User: The target is the periplasmic divalent cation tolerance protein from Synechococcales.

Target sequence: MTGSIDQEQQLLTIHTTVANLDDARQLARRVVAGRLAACAQLQPIDSLYFWKGELVEEQEIRISFKTSRGQQPALMELIREAHPYELPEISTTPLQDVDPAYRRWLIEQVQPSGAPAPAQEPKKEPEQEPKSPWQSDPIAER

Starting antibody Fv, heavy (HC) and light (LC) chains, each numbered sequentially: VH: EVKLLESGPGLVAPSESLSITCTISGFQLSYSFISWIRQPPGKGLEWLGVIYPNGFTDFNSLFKSRLSITRDNSKSQVFLEMDSLQTDDTAMYYCAKETMRIGIEYWGQGTSVTVSS VL: EIVMTQSPKFMSTSIGDRVNITCKATQNIEASVTWYQQKPGQSPQALIFLAKRRVTGVPARFTGSGSGTDFTLTINNVKSEDLADYFCLQAYDVPDTFGSGTKLEIK

Structure prediction before any mutation:
Amino acid sequence: MTGSIDQEQQLLTIHTTVANLDDARQLARRVVAGRLAACAQLQPIDSLYFWKGELVEEQEIRISFKTSRGQQPALMELIREAHPYELPEISTTPLQDVDPAYRRWLIEQVQPSGAPAPAQEPKKEPEQEPKSPWQSDPIAER
Amino acid sequence: EVKLLESGPGLVAPSESLSITCTISGFQLSYSFISWIRQPPGKGLEWLGVIYPNGFTDFNSLFKSRLSITRDNSKSQVFLEMDSLQTDDTAMYYCAKETMRIGIEYWGQGTSVTVSS
Amino acid sequence: EIVMTQSPKFMSTSIGDRVNITCKATQNIEASVTWYQQKPGQSPQALIFLAKRRVTGVPARFTGSGSGTDFTLTINNVKSEDLADYFCLQAYDVPDTFGSGTKLEIK
């Protein structure tokens, strides 16, 4: 790989939209379990657009995957390969000015690393608590 | 056309190791979830494990201590290794490709493994 | 680990009948069930995914229902080619787990 490690560790969000929550949750669970993204955020949306001459209003689920550029080719291809839409939205947005602790956590989730991160303030508990860098322990109340 | 083909030893002696190769074509292995499933004669399906695009693996806990799944992306091959075989490990062994829409969707034809002295 | 309890183990039916095969999960798995058909001597093939959706090419007489913990595969107007073993699979959480299977025989 001629690209720098910094390029592969650049963070981004990959976006797609699916028709309903069951599709969104299935895709999100498998992507995160497969370490292709550190997290998936699901948002109900209303979409308005013209399709075959008609103004269409649809309720959809927008999925935002937080991941690294190193995972982008595999994740985008997997989304495209299995997407239920004929013409799916699949796009990316780079993440800039990312908090250092969040950046470290995100990269650790998506890369197979032989060495665990050094001990730090509480944010890398695997299964005993939420692994969210936003919420060291508030997930216990969810 | 998505294809998977398993190749294994056929007969294995008790306490020995099993090595099965899954050769794939029609898709990029480096972007794929590949699962291994087995089926003892006349019985149901047992999920063994999965290898993800980034090389991570997950295993059925009953088999985790003696299973290994690896791959060679340049040869389009996935490898299942299992240690300490006993007669109840006799089964048809399948590799399969997952898709995000359906799950485990494309199956190889399977390779039969008999564990016998 | 999520256990899928499938019933019945065996079913003998006549052409034209309606058949129900059930799977019950030990916890809420939403709609994360795939149903498979395995004809004699063949690898499994997916019939229904996300509990209710037919895979392209699967005849309309195969339908799926349920969510949460209770799931049903229904075969309407059974035909001779439906002689097979049928399995449910949950892939909600690792490890993936199959139901024990249902052997469908045609009288």

Expert: All structures and binding effects discussed here are computational predictions, not measurements.

User: Does the HC Tyr31Leu variant show enhanced predicted affinity over the starting design?

Expert: No, greatly diminished. In CDR-H1, Tyr31 lies against Pro73, Ala74 and Glu77 on a target helix. Leucine may be too small to replace that broad ring, though the variant has no reliable pose to show this. The starting design remains the template, meaning the best so far.

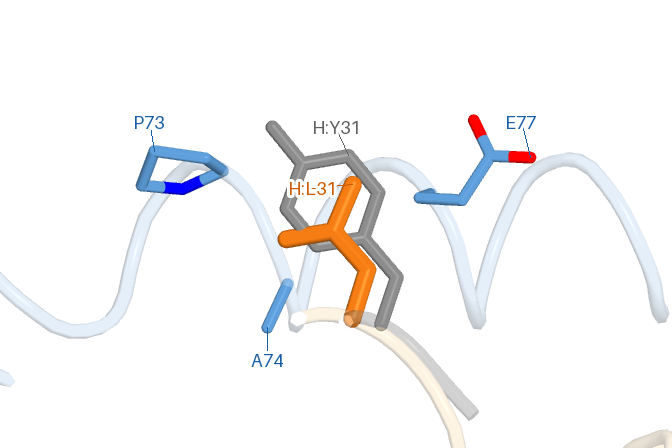
HC Tyr31Leu beside target Pro73, Ala74 and Glu77, with the old side chain gray, the new one orange and target residues blue. Only one of the repeated predictions is pictured each time, with dashes for its possible hydrogen bonds; only those that persist from model to model count as bonds in the text.

User: Is HC Asp58Ala likely to strengthen binding?

Expert: No, it probably weakens it severely. Asp58, in CDR-H2, only grazes target Ala33, and alanine makes no lasting contact. However, the binder shifts, and the salt bridges from LC Asp93 to target Arg29 and LC Asp96 to target Arg30 disappear. Asp58 may help position the antibody indirectly, and it stays.

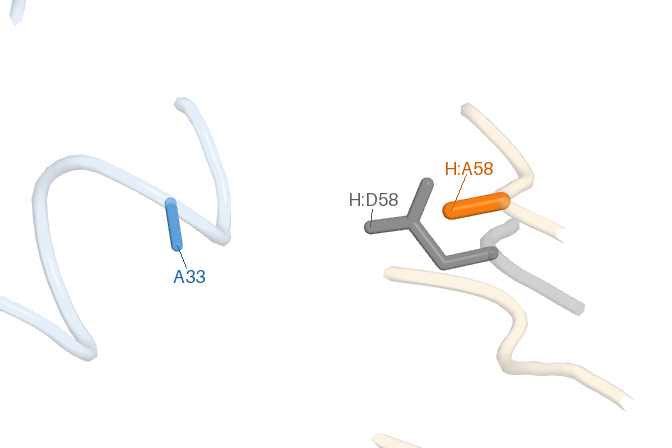
HC Asp58Ala near target Ala33.

User: Classify the effect of HC Met100Ile on binding as increased, decreased or unchanged.

Expert: Decreased, by prediction. Met100, in CDR-H3, nestles among target Leu27, Arg30, Leu78 and Ala82, and its backbone hydrogen-bonds to Gln26. Isoleucine keeps all this and adds a backbone bond to Arg30, but the LC Asp93 and Asp96 salt bridges are lost. Branching next to the backbone may suit this pocket poorly, so the template is unchanged.

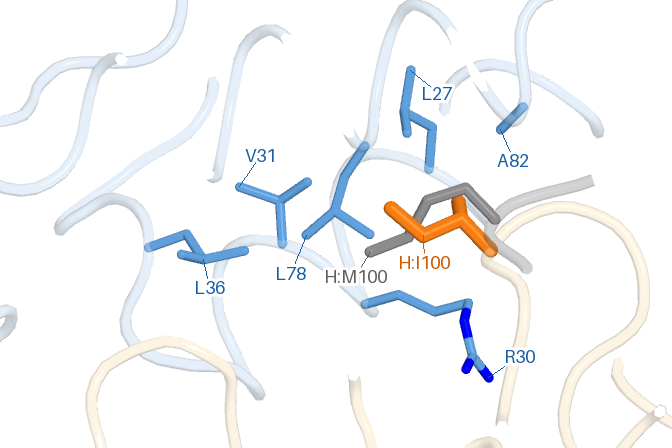
HC Met100Ile among target Leu27, Arg30, Val31, Leu36, Leu78 and Ala82.

User: Evaluate how HC Phe56Tyr together with HC Met100Leu compares with the template.

Expert: It probably outperforms it, and becomes the new template. In CDR-H2, the ring at 56 moves from target Arg35 to Pro112. Leu100 keeps methionine's nonpolar contacts and also reaches Val31, although the backbone bond to Gln26 goes, as does the LC Asp93 salt bridge. Leucine branches farther out than isoleucine and may fill the pocket better, but this variant cannot separate the two swaps.

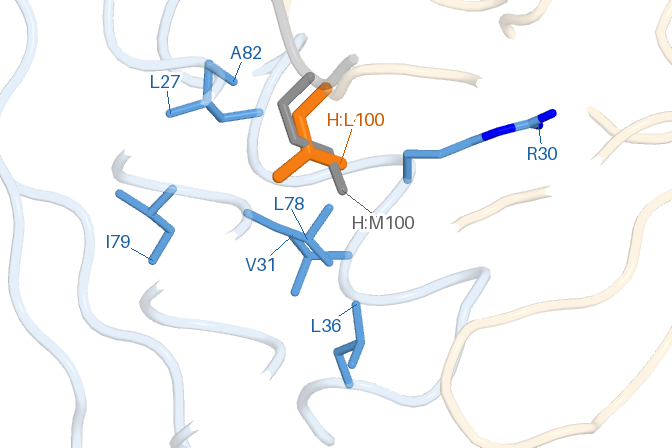
HC Met100Leu among target Leu27, Arg30, Val31, Leu36, Leu78, Ile79 and Ala82.

User: Quick sanity check on HC Arg101Asn: gain, loss or wash?

Expert: A predicted gain, and it is carried forward. Arg101, in CDR-H3, rests against target Ala82 and Pro84, with a backbone bond to Gln26. Asparagine gives up Pro84 and Gln26 but hydrogen-bonds to the backbone of Ala82, while HC Leu100 recovers its own bond to Gln26. A short polar side chain seems to suit this helix end better than a long charged one.

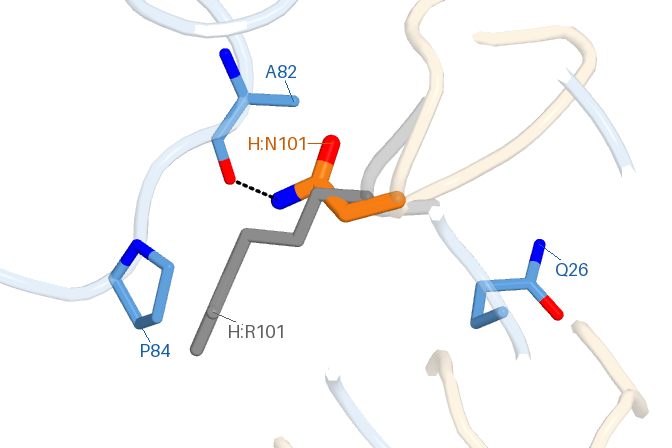
HC Arg101Asn with target Gln26, Ala82 and Pro84.

User: For the HC Glu98Phe variant, indicate the direction of any change in binding.

Expert: Downward: modelled binding deteriorates. Glu98, in CDR-H3, forms a salt bridge with target Arg30. Phenylalanine merely leans on that arginine, and HC Leu100 loses touch with target Ile79. A bulky nonpolar ring is probably a poor substitute for a polar partner here, so Glu98 stays.

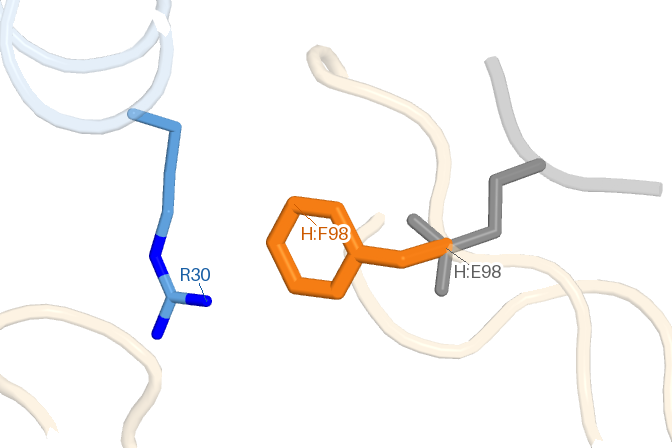
HC Glu98Phe next to target Arg30.

User: Does the LC Ala91Ile variant show enhanced affinity over the template?

Expert: Yes, it is predicted to be enhanced, and Ile91 joins the template. Ala91, in CDR-L3, offers only a backbone hydrogen bond to target Arg30. Isoleucine instead presses its side chain against Gln26 and Arg30, while HC Leu100 and Asn101 gain backbone bonds to Arg30 and Gln26, respectively. The closer fit along this helix apparently outweighs losing the salt bridge between LC Asp96 and Arg30.

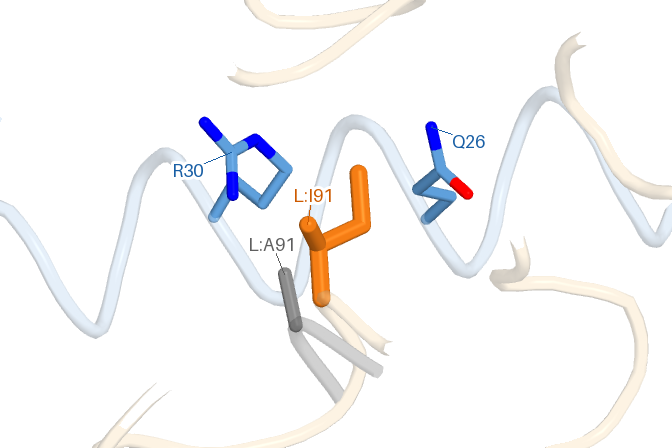
LC Ala91Ile with target Gln26 and Arg30.

User: Is HC Tyr52Asn combined with HC Glu98Gln likely to strengthen binding?

Expert: No, it is probably neutral, and neither swap is kept. Tyr52, in CDR-H2, covers target Gly34, whereas asparagine only brushes Ala33 and Gly34. Gln98 gives up the salt bridge and scarcely reaches Arg30. New hydrogen bonds may compensate, from HC Asn54 to the Gly34 backbone and from the LC Ile91 backbone to Arg30. In this pairing, at least, the charge at 98 looks dispensable.

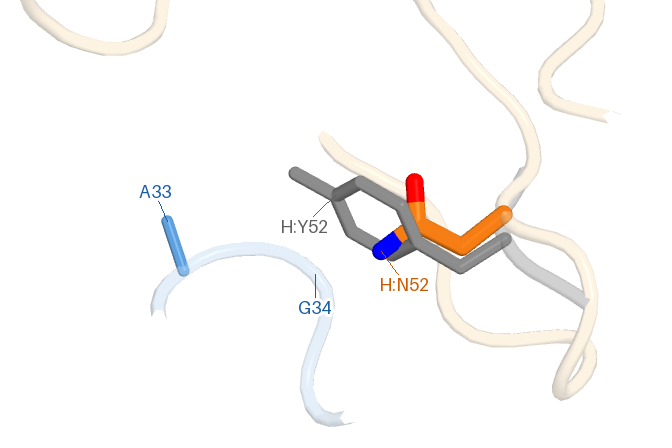
HC Tyr52Asn near target Ala33 and Gly34.

User: Classify the effect of HC Asn54Leu on binding.

Expert: Essentially unchanged in the prediction. Asn54, in CDR-H2, makes a backbone-to-backbone hydrogen bond with target Ser113. Leucine keeps it and adds contact with Arg35, Leu36, Gln71, Val110 and Pro112, while HC Pro53 slips off target Ala74. The extra packing brings no evident benefit, so the template keeps asparagine.

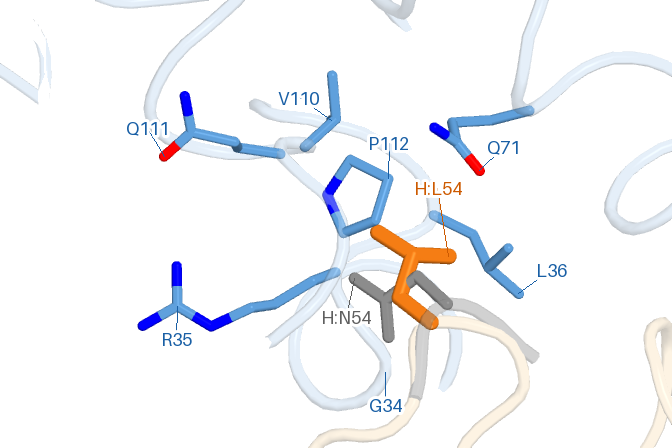
HC Asn54Leu amid target Gly34, Arg35, Leu36, Gln71, Val110, Gln111 and Pro112.

User: Evaluate how HC Thr57Arg affects the binder.

Expert: It probably matches the template and is not adopted. Neither side chain at this CDR-H2 position holds any contact with the target, which may explain the tolerance. Next door, HC Tyr56 trades its contact with target Ser113 for a hydrogen bond to Arg35.

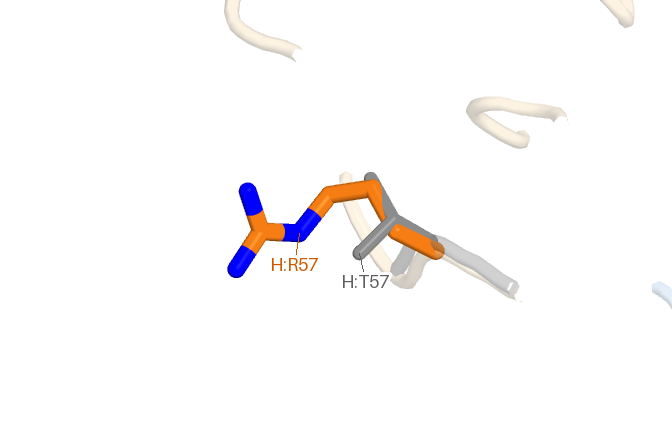
HC Thr57Arg, with no target residue close enough to draw.

User: Quick check on HC Tyr56Glu plus HC Lys97Leu: gain, loss or wash?

Expert: A predicted loss, so both are set aside. In the template, Tyr56 spreads across target Arg35, Pro112, Ser113 and Pro116. Glutamate forms a salt bridge with Arg35 and still meets Ser113, but leaves the prolines. In CDR-H3, Lys97 pairs with target Glu81, whereas leucine finds no steady partner. The missing ring, the missing lysine charge or both could be responsible.

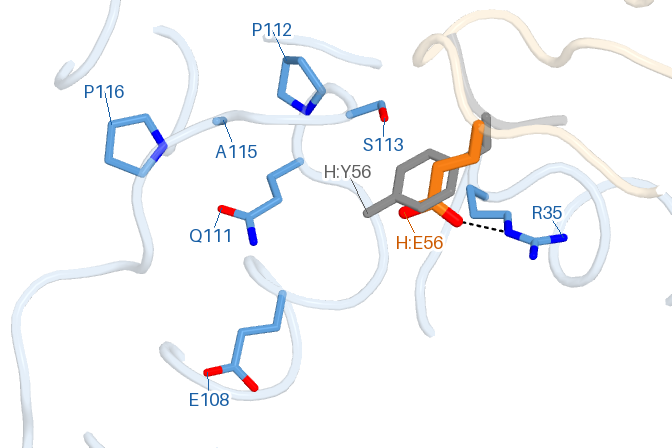
HC Tyr56Glu with target Arg35, Glu108, Gln111, Pro112, Ser113, Ala115 and Pro116.

User: For the HC Asn54Glu variant, which way does binding move, if at all?

Expert: Downward, according to the model, and the swap is dropped. Glutamate retains asparagine's backbone bond to target Ser113 and adds contact with Gln71 and Pro112, but forms no salt bridge. Since uncharged leucine is tolerated here, the cost may come from partly burying an unpaired negative charge.

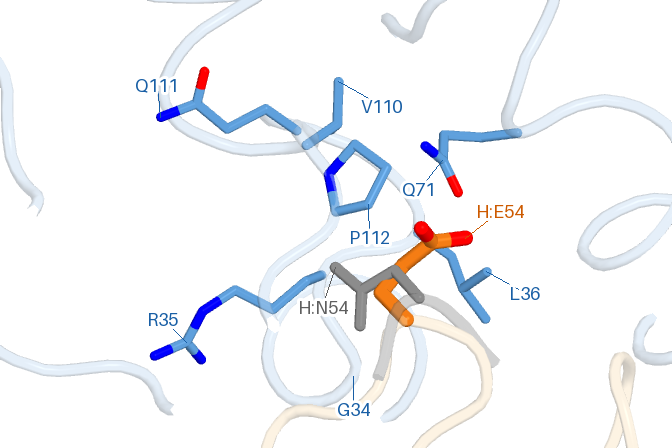
HC Asn54Glu amid target Gly34, Arg35, Leu36, Gln71, Val110, Gln111 and Pro112.

User: Does the HC Tyr52Lys variant show enhanced affinity over the template?

Expert: No, predicted affinity is sharply diminished, so Tyr52 stays. Lysine lies on target Gly34 just as tyrosine does, though HC Pro53 loses target Ala74 and HC Leu100 loses its side-chain contact with Arg30. Those losses also occur in the neutral variant carrying Asn52, so they hardly explain the drop. A positive charge may be unwelcome near the target's Arg30 and Arg35.

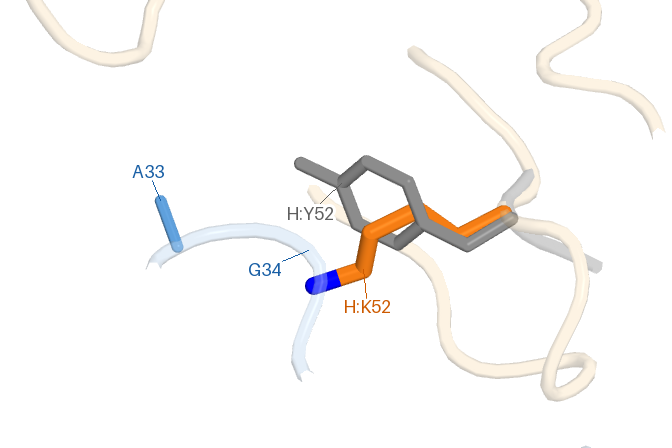
HC Tyr52Lys by target Ala33 and Gly34, with the old binder laid onto the new pose.

User: Is HC Tyr56Phe likely to strengthen binding?

Expert: No, it is probably neutral, and tyrosine is retained. Phenylalanine keeps target Arg35 and Pro112 and exchanges Ser113 and Pro116 for Gln111, so the hydroxyl seems to matter little. This reversal also hints that Leu100 drives the earlier paired gain, although the template now differs at other positions.

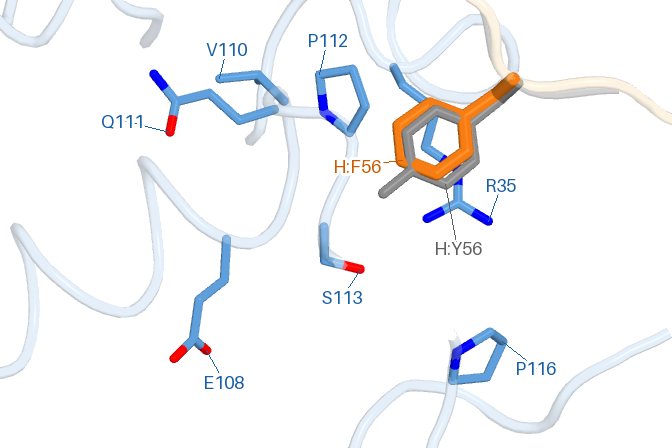
HC Tyr56Phe with target Arg35, Glu108, Val110, Gln111, Pro112, Ser113 and Pro116.

User: Classify the effect of HC Ser30Asn on binding.

Expert: Unchanged, as computed, so serine stays. Both small polar side chains only skim target Ala74 from CDR-H1. This position probably lies too far out on the rim for such a mild swap to matter.

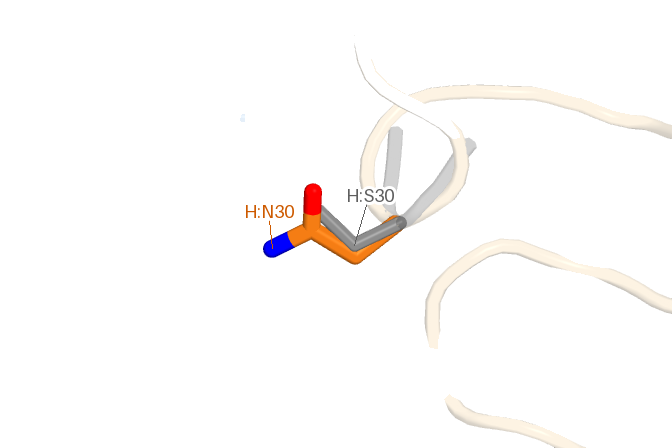
HC Ser30Asn, with no target residue near enough to be shown.

User: Evaluate HC Pro53Trp against the template.

Expert: It probably underperforms the template and is not kept. Pro53, in CDR-H2, sits against target Leu36 and Ala74. Tryptophan keeps those contacts, reaches Gln71 and hydrogen-bonds to the Gly34 backbone. But the binder shifts, pulling HC Tyr56 off target Arg35 and HC Leu100 off Val31. The large ring seems to fit only at the expense of packing elsewhere.

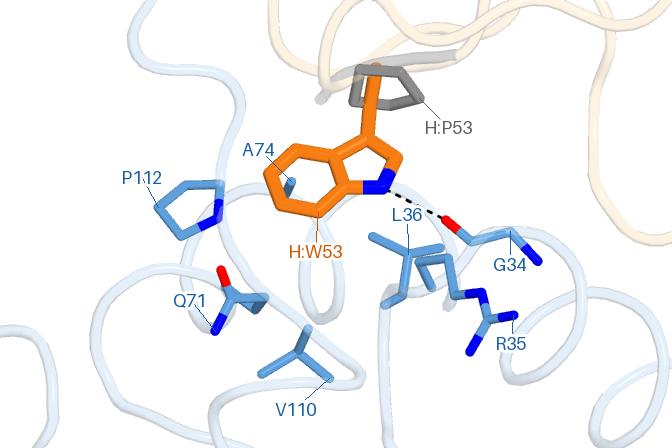
HC Pro53Trp among target Gly34, Arg35, Leu36, Gln71, Ala74, Val110 and Pro112, with the old binder laid onto the new pose.

User: Quick sanity check on HC Gly55Asp: gain, loss or wash?

Expert: A predicted wash, leaving the template as it is. Glycine and aspartate alike make only glancing contact with target Ser113 from CDR-H2, so the added charge probably stays in solvent. HC Asn54 gains a hydrogen bond to the target's Gly34 backbone, while HC Leu100 stops resting against Arg30.

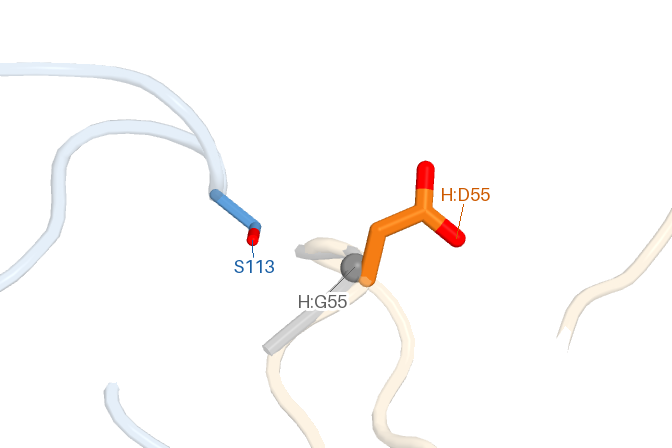
HC Gly55Asp near target Ser113.

User: Which design is best overall?

Expert: The one carrying HC Phe56Tyr, Met100Leu and Arg101Asn with LC Ala91Ile. It is predicted to bind far better than the starting design, and its interface is modelled with confidence.

Its sequences are: VH: EVKLLESGPGLVAPSESLSITCTISGFQLSYSFISWIRQPPGKGLEWLGVIYPNGYTDFNSLFKSRLSITRDNSKSQVFLEMDSLQTDDTAMYYCAKETLNIGIEYWGQGTSVTVSS VL: EIVMTQSPKFMSTSIGDRVNITCKATQNIEASVTWYQQKPGQSPQALIFLAKRRVTGVPARFTGSGSGTDFTLTINNVKSEDLADYFCLQIYDVPDTFGSGTKLEIK

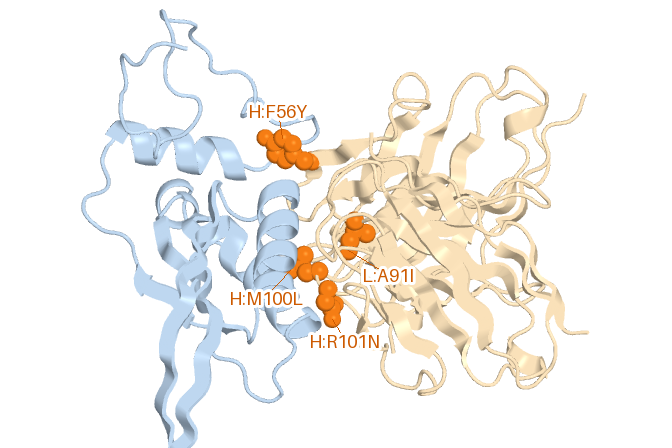
The whole final complex, with the target pale blue, the binder pale orange and side chains that differ from the start as orange spheres.

User: What does this target want from a binder?

Expert: The predictions favor a close fit around the target helix bearing Gln26 and Arg30. That means leucine at HC 100 in the pocket of Leu27, Val31 and Leu78, a short polar asparagine at HC 101 beside Ala82, and isoleucine at LC 91 against Gln26 and Arg30. They also favor tyrosine at HC 31 over Pro73 and Ala74, compact proline at HC 53 and probably either aromatic ring at HC 56. HC Asp58 is worth keeping despite its minimal contact.

Salt bridges join HC Lys97 to target Glu81, HC Glu98 to Arg30, LC Glu30 to Arg25 and LC Arg53 to Asp23, although no variant isolates the value of their charge alone. HC 30, 55 and 57 tolerate the swaps tried, without benefit.

In the HC, the predictions argue most strongly against leucine at 31, lysine at 52 and alanine at 58. They also disfavor glutamate at 54, bulky rings at 53 or 98, isoleucine at 100, and glutamate at 56 combined with leucine at 97.